Scientist: The target is a sigma-70 family RNA polymerase sigma factor from Comamonadaceae.

Target sequence: MARIDRIKKRLDNWALWKCRGDGGGLGFHTRNILAVDVWARGSYNGAMIPVFEQEAEETNQAVEWLKESRPQVFTTLQRIYLQDLGVNETARRYGVSKSTVCSHLEQADAAIDLWLQERTLEKERAQVKARAEAAALKRSFTT

Starting minibinder: SKKRFPINIYEKKDEDGEIFYIVQFEFMGKTYGLFHIASEEEAMKKALLIIRTYMRLNDYNPDDYIFEFKLIN

The two are predicted to dock like this:
């Protein structure tokens, strides 16, 4: 079964976000602004890897939900994305089959996709309700 | 065959004489830096995690590359 491309990209963005924003454990860009300045003066400059933060936060909520409902699938996500192990190395290191690792990733894709769809629907219902309440209030003032 | 992807690792000393590492690589016409890393091994591992993940986000296949580390003192 194939992976879901837009979820794969969400998980890659989420992994970069975790690496950058991993609770003061950021080894990359928040600890030493002076090092960047020194490099710039030496004709070197560095750019920070861009991350879509709101998207990453939404994906993190889905992954945290998955941690509670399917902890083995959650663990596979951590190994593949946060440790960058790959399917073969994950299977070998942790004594599971390659097909089990792939199945976990496909289950994660489907579960995260469903979670994100439900969140979108809830937001849309809340917006419709808010607009209806605002319109009703406005009509009460103009009567 | 695979394409070569160079990654520079600079060894530096802070004001207390403690050694730290800076990673540098170029991708899609931009130079990226990873700063103040405590060990060479950590620098290599984090560099690989970051560039391989960023490649996937930009529709590159990291498996098409050989990542070559160069230590610069």
């Amino acid at each position: 079964m194939a992976r879901i491309d837009r979820i794969k990209k969400r998980l890659d963005n989420w992994a970069l976000w975790k690496c950058r924003g991993d609770g003061g454990g950021l080894g990359f860009h928040t600890r030493n602004i002076l090092a960047v300045d020194v490099w710039a003066r030496g004709s070197y400059n560095g750019a920070m890897i861009p991350v879509f933060e709101q998207e990453a936060e939404e994906t993190n909520q889905a992954v945290e939900w998955l941690k509670e409902s399917r902890p083995q699938v959650f663990t596979t996500l951590q190994r593949i994305y946060l440790q960058d192990l790959g399917v073969n190395e994950t299977a070998r290191r942790y004594g599971v089959s390659k097909s089990t690792v792939c199945s976990h990733l496909e289950q994660a894709d489907a579960a995260i996709d469903l979670w994100l769809q439900e969140r979108t629907l809830e937001k849309e219902r809340a917006q419709v309700k808010a607009r209806a309440e605002a319109a009703a209030l406005k009509r009460s003032f103009t009567t | 065959s695979k394409k070569r992807f160079p990654i520079n690792i600079y060894e530096k000393k802070d004001e207390d004489g403690e050694i730290f590492y800076i990673v540098q690589f170029e991708f899609m016409g931009k130079t990226y830096g990873l700063f103040h890393i405590a060990s060479e091994e950590e620098a290599m591992k984090k560099a690989l995690l970051i560039i391989r993940t960023y490649m996937r986000l930009n529709d590159y296949n990291p498996d098409d590359y050989i990542f070559e580390f160069k230590l610069i003192n």

All the structures and binding effects discussed here are inferred by computation, not measured.

The first trial is L57I in the binder. How does it do?

Colleague: It scores far below the starting design. L57, on the binder's helix, rests against the target's K9, D12, N13 and L16. Isoleucine keeps only D12 and L16, and binder Y54 also loses target L16. Branching closer to the backbone probably costs it some reach.

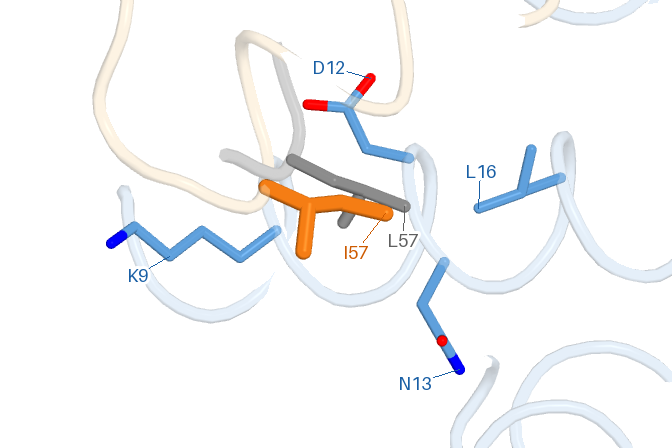
L57I beside target K9, D12, N13 and L16, with the old side chain gray, the new one orange and target residues blue. These views use one predicted model apiece and draw its polar contacts as dashes; the text goes by what most predictions agree on, which may be fewer bonds.

Scientist: What about Y10R/F25A/R52V?

Colleague: That scores far below the parent sequence, still the starting design, and has no reliable predicted pose. It removes the tyrosine against target W39, a phenylalanine grazing target I49 and a salt bridge to target D84. Any of these could matter.

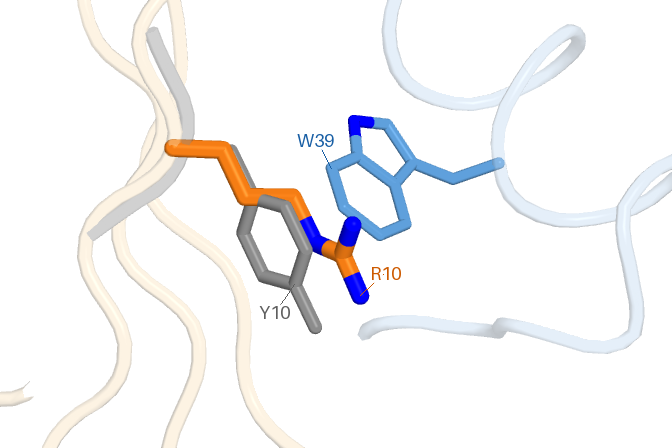
Y10R near target W39, with the variant laid onto the earlier design's pose.

Scientist: And I50E by itself?

Colleague: It scores far below the parent sequence, and the complex becomes uncertain. The binder's helical I50 sits among target L16, C19, F28 and I49. Burying a charged glutamate in such oily surroundings is probably costly.

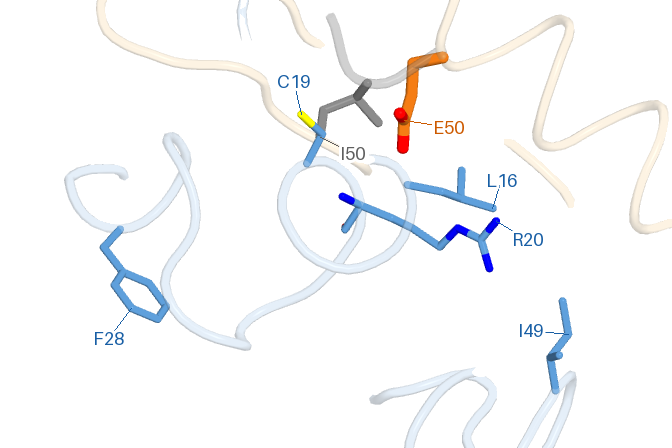
I50E with target L16, C19, R20, F28 and I49.

Scientist: How does Y10G/I37A/R56V fare?

Colleague: Far below the parent sequence, with no dependable placement. Binder I37 has no steady contact to lose, but glycine cannot cover target W39, and valine cannot replace R56's salt bridges to target D12 and D84. Their effects can't be separated.

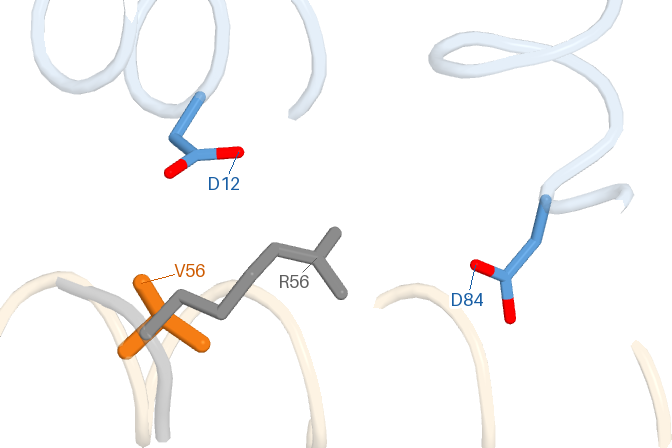
R56V with target D12 and D84.

Scientist: What does Y10F do?

Colleague: It scores above the parent sequence and takes its place. On the binder's first strand, Y10 leans on target W39, whereas F10 has no steady partner. The pose shifts, with binder F35 leaving target A35 and binder Y54 leaving target L16. Dropping the hydroxyl helps, but the contacts don't explain why.

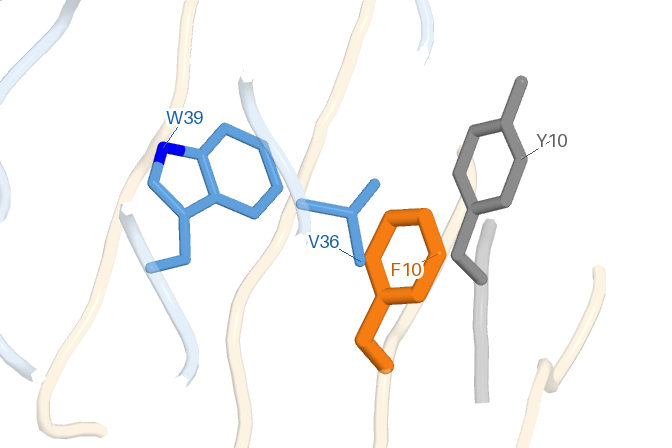
Y10F with target V36 and W39.

Scientist: With F10 carried forward, what about K30L/F35L/R52P?

Colleague: The variant scores far below the parent sequence. In a shifted pose, L30 reaches target A47, and position 35 trades target Y44 for V36. P52 only brushes target D84, where arginine forms a salt bridge. Proline may also disrupt the helix, though it isn't tested alone.

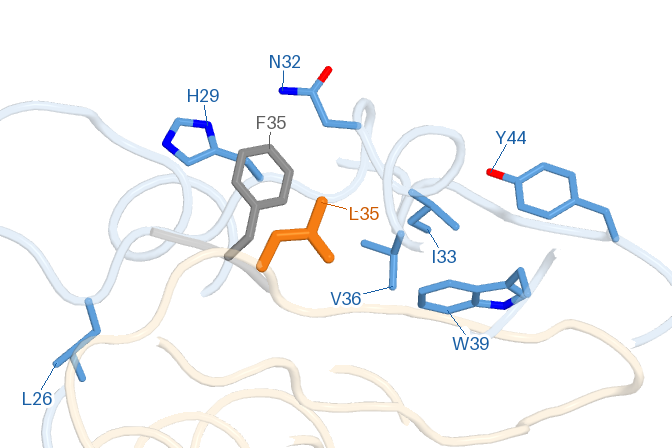
F35L among target residues including I33, V36, W39 and Y44.

Scientist: How does I50A compare?

Colleague: It scores below the parent sequence. Isoleucine nestles against target L16 and C19, while alanine merely skims them and I49. The binder moves, bringing its F10, I22 and Q24 onto target Y44, apparently without making up the loss. Together with I50E, this suggests the position needs nonpolar bulk.

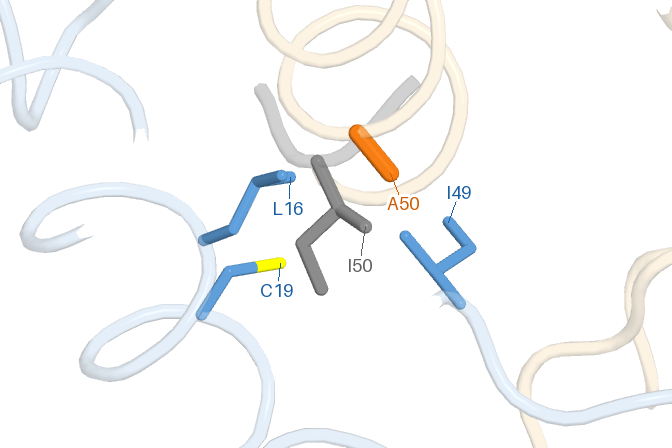
I50A with target L16, C19 and I49.

Scientist: And L49M/R56F/L57I?

Colleague: That falls far below the parent sequence and yields no trustworthy pose. It alters the leucine touching target C19, L82 and D84, removes R56's salt bridges to target D12 and D84, and repeats L57I. That replacement is harmful alone in the starting design, so it may contribute here.

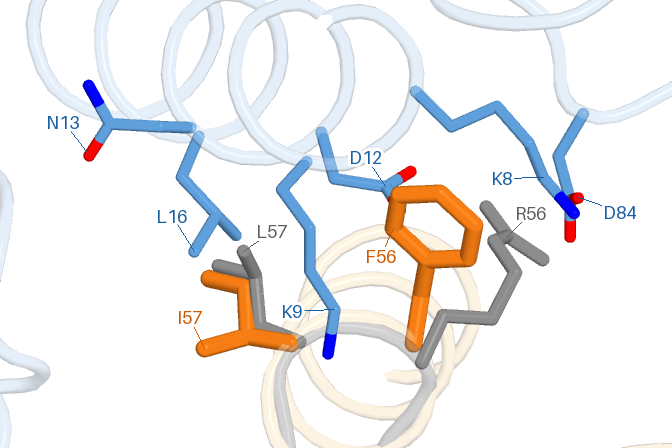
L57I and R56F near target K9, D12, L16 and D84, with the variant laid onto the earlier design's pose.

Scientist: What happens with Y32H?

Colleague: It scores below the parent sequence. Y32, on the binder's third strand, lies along target loop residues A47, M48 and I49. Histidine gains a hydrogen bond to the A47 backbone but loses M48. Broad coverage of this nonpolar loop seems worth more than the added bond.

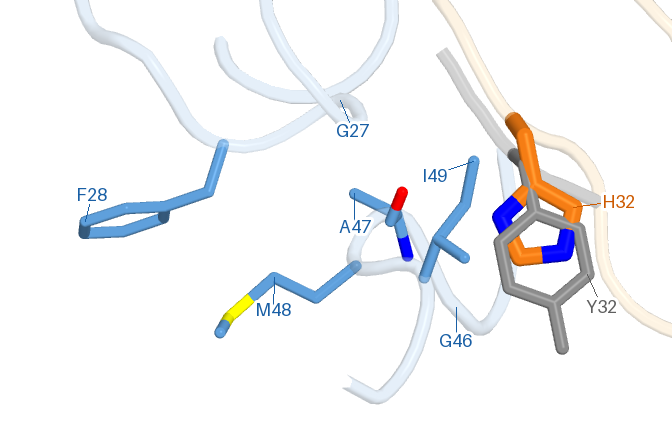
Y32H beside target G46, A47, M48 and I49.

Scientist: How about Y54M?

Colleague: The result is a score far below the parent sequence. Methionine keeps this helix position's contacts with target I49 and P50 and adds L16, as the pose shifts and further contacts appear. Those gains don't explain the drop. A flat, rigid ring may simply fit here better than a flexible chain.

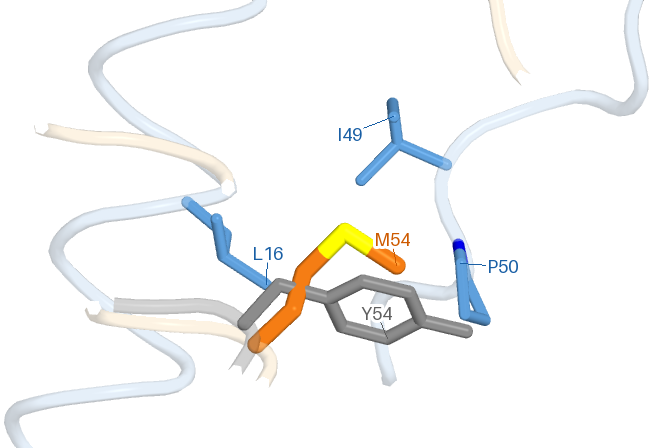
Y54M with target L16, I49 and P50.

Scientist: Where does Q24E/T31I/T53N land?

Colleague: Far below the parent sequence, with its position on the target unresolved. In the parent, Q24 meets target W39, T31 grazes target A47, and T53 fits against target D12 and L16. Asparagine may suit that last site poorly, lacking threonine's methyl group, but any of the three could be responsible.

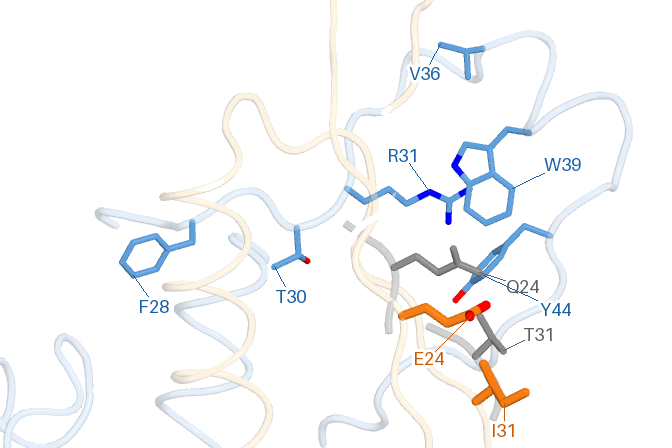
T31I and Q24E with target residues including F28, R31, W39 and Y44.

Scientist: And T31M/Y32W/Y54F?

Colleague: It scores about level with the parent sequence, which stays. The pose shifts, and M31 and G33 form backbone hydrogen bonds with target A47. W32 covers target A47, M48 and I49 and extends to P50, while F54 keeps target I49 and P50. Aromatic swaps look tolerable in this combination, though the extra contacts bring no predicted benefit.

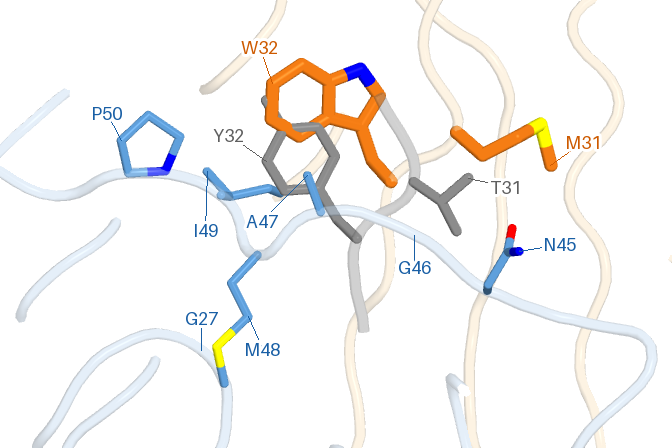
Y32W and T31M along the target loop from N45 to P50.

Scientist: What comes of F10N/Y54K/D59S?

Colleague: A score far below the parent sequence, and no convincing complex. Lysine puts a charge where the ring meets nonpolar target I49 and P50, and serine gives up D59's salt bridge to target K9. F10 has no steady target contact, but replacing it could affect the binder's fold.

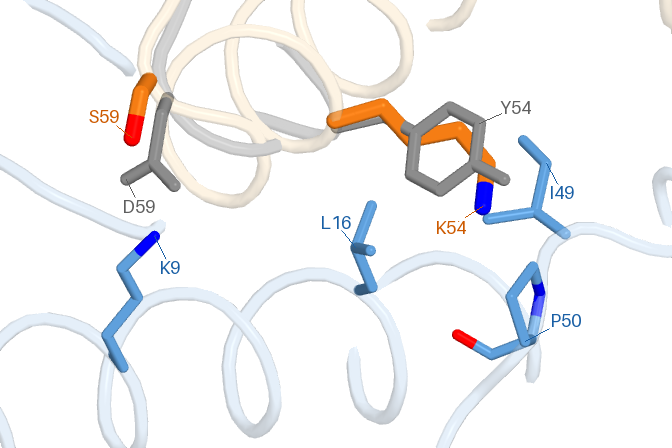
Y54K and D59S near target K9, L16, I49 and P50, with the variant laid onto the earlier design's pose.

Scientist: How does I22M/T31H/R56Y do?

Colleague: It too scores far below the parent sequence, without a credible pose. It changes the isoleucine against target W39 and the threonine beside target A47, and tyrosine lacks the charge to pair with target D12 and D84. Losing R56 is a recurring suspect, but always alongside other replacements.

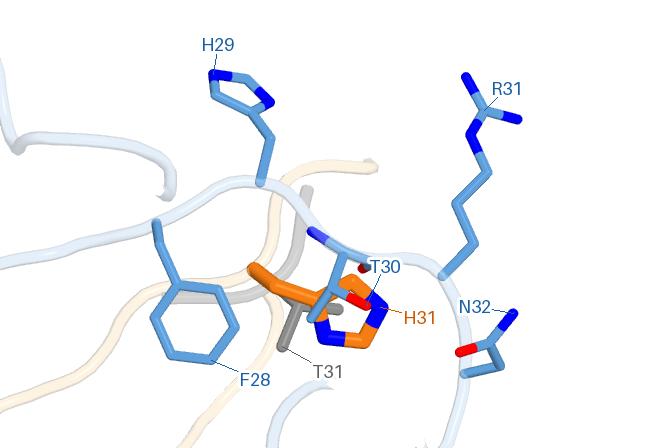
T31H near target F28 through N32, with the variant laid onto the earlier design's pose.

Scientist: What about Q24R/G33V/L34I?

Colleague: This scores above the parent sequence and becomes the new parent. G33, on the third strand, offers only a backbone hydrogen bond to target G27. In the shifted pose, V33 bonds to the backbone of target A47 and tucks against A40, R41, Y44 and G46. I34 reaches target I49, where leucine only skims G25 and L26, and position 24 moves from target W39 to Y44.

Binder F10 also gains target Y44, F20 gains W39, and I22 trades W39 for A40, while binder I50 and L57 lose target L16. Valine and isoleucine favor strands and may firm up this edge of the sheet, but the credit belongs to the three replacements together.

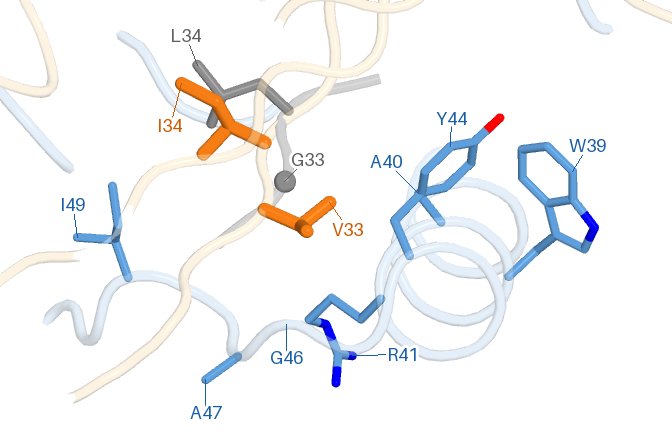
G33V and L34I with target W39, A40, R41, Y44, G46, A47 and I49.

Scientist: Carrying those forward, how is I37S/T53V/D59Y?

Colleague: It scores far below the parent sequence. In the binder's loops, position 37 moves from target F28 to H29, and Y59 replaces the salt bridge to target K9 with a hydrogen bond and packing. V53 keeps target D12 and L16. Binder V33 also loses target A40, R41 and Y44, so the damage may extend beyond the replaced sites.

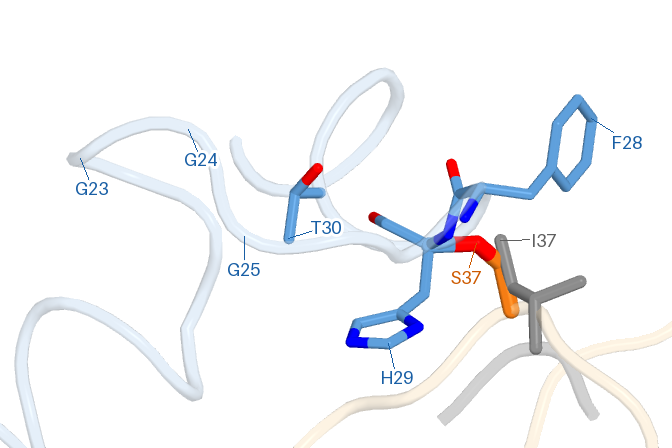
I37S near target G23, G24, G25, F28, H29 and T30.

Scientist: And T53S alone?

Colleague: It comes in far below the parent sequence. Threonine touches target D12 and L16, but serine retains only L16. The pose shifts, pulling binder V33 off target A40 and R41 and binder F35 off target D37. The missing methyl group probably helps seat the helix, and with it the sheet.

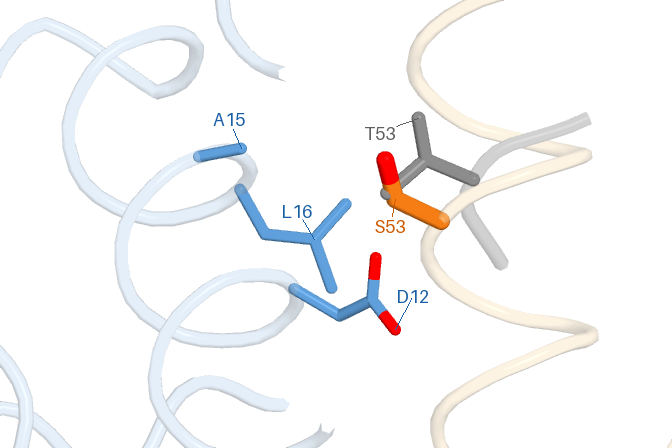
T53S with target D12, A15 and L16.

Scientist: What does L49F/I50E/R56L give?

Colleague: It scores far below the parent sequence, and no pose is dependable. It enlarges the side chain against target C19, L82 and D84, puts a charge by C19 and removes a salt bridge to D84. Given its earlier result alone, I50E may be enough to explain this.

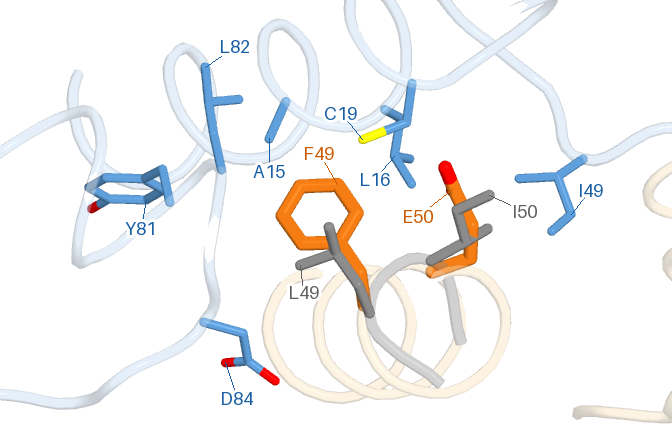
I50E and L49F near target L16, C19, I49, L82 and D84, with the variant laid onto the earlier design's pose.

Scientist: And I37L/L49F/R56K?

Colleague: That scores below the parent sequence. F49 still meets target C19, L82 and D84, and K56 preserves the salt bridge to D84. However, L37 leaves target F28 and only grazes G27 and H29, and binder V33 loses target R41. Those losses may account for the decline, though no replacement is isolated.

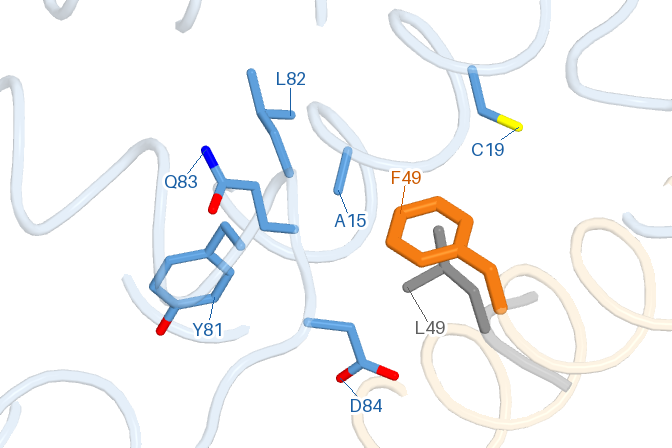
L49F with target A15, C19, Y81, L82, Q83 and D84.

Scientist: Which design is best overall?

Colleague: The one carrying Y10F/Q24R/G33V/L34I. It scores far above the starting design, and its predicted interface is confident.

Final sequence: SKKRFPINIFEKKDEDGEIFYIVRFEFMGKTYVIFHIASEEEAMKKALLIIRTYMRLNDYNPDDYIFEFKLIN

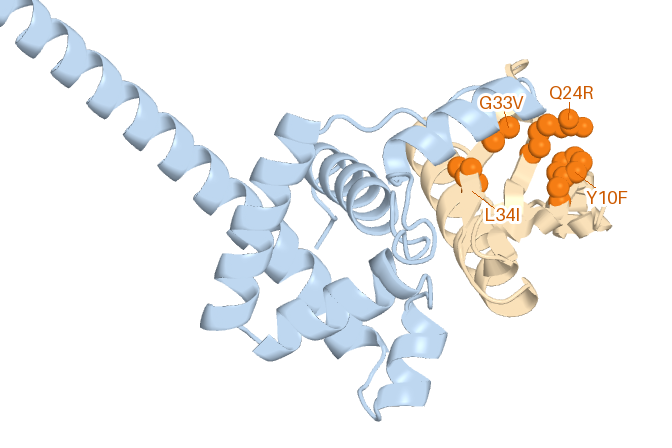
The whole final complex, with the target pale blue, the binder pale orange and side chains that differ from the start as orange spheres.

Scientist: What does this target want from a binder?

Colleague: The predictions favor a helix and a sheet gripping together. On the binder's helix, single replacements support nonpolar bulk at I50 by target C19, threonine at 53 against target D12 and L16, a ring at 54 against target I49 and P50, and leucine at 57 reaching target K9.

On the sheet, they favor phenylalanine over tyrosine at 10, a large aromatic at 32 along target A47 to I49, and R24, V33 and I34 as a set, meeting target Y44, the A47 backbone and I49. They also favor keeping binder I37 against target F28, positive charges at 52 and 56 for target D84, and a negative charge at 59 for target K9, although that evidence comes only from combined replacements.

The changes to avoid are a charge or a small side chain at binder position 50, serine at 53, loss of the ring at 54, isoleucine at 57 and histidine at 32. Added contacts alone are no assurance of stronger predicted binding.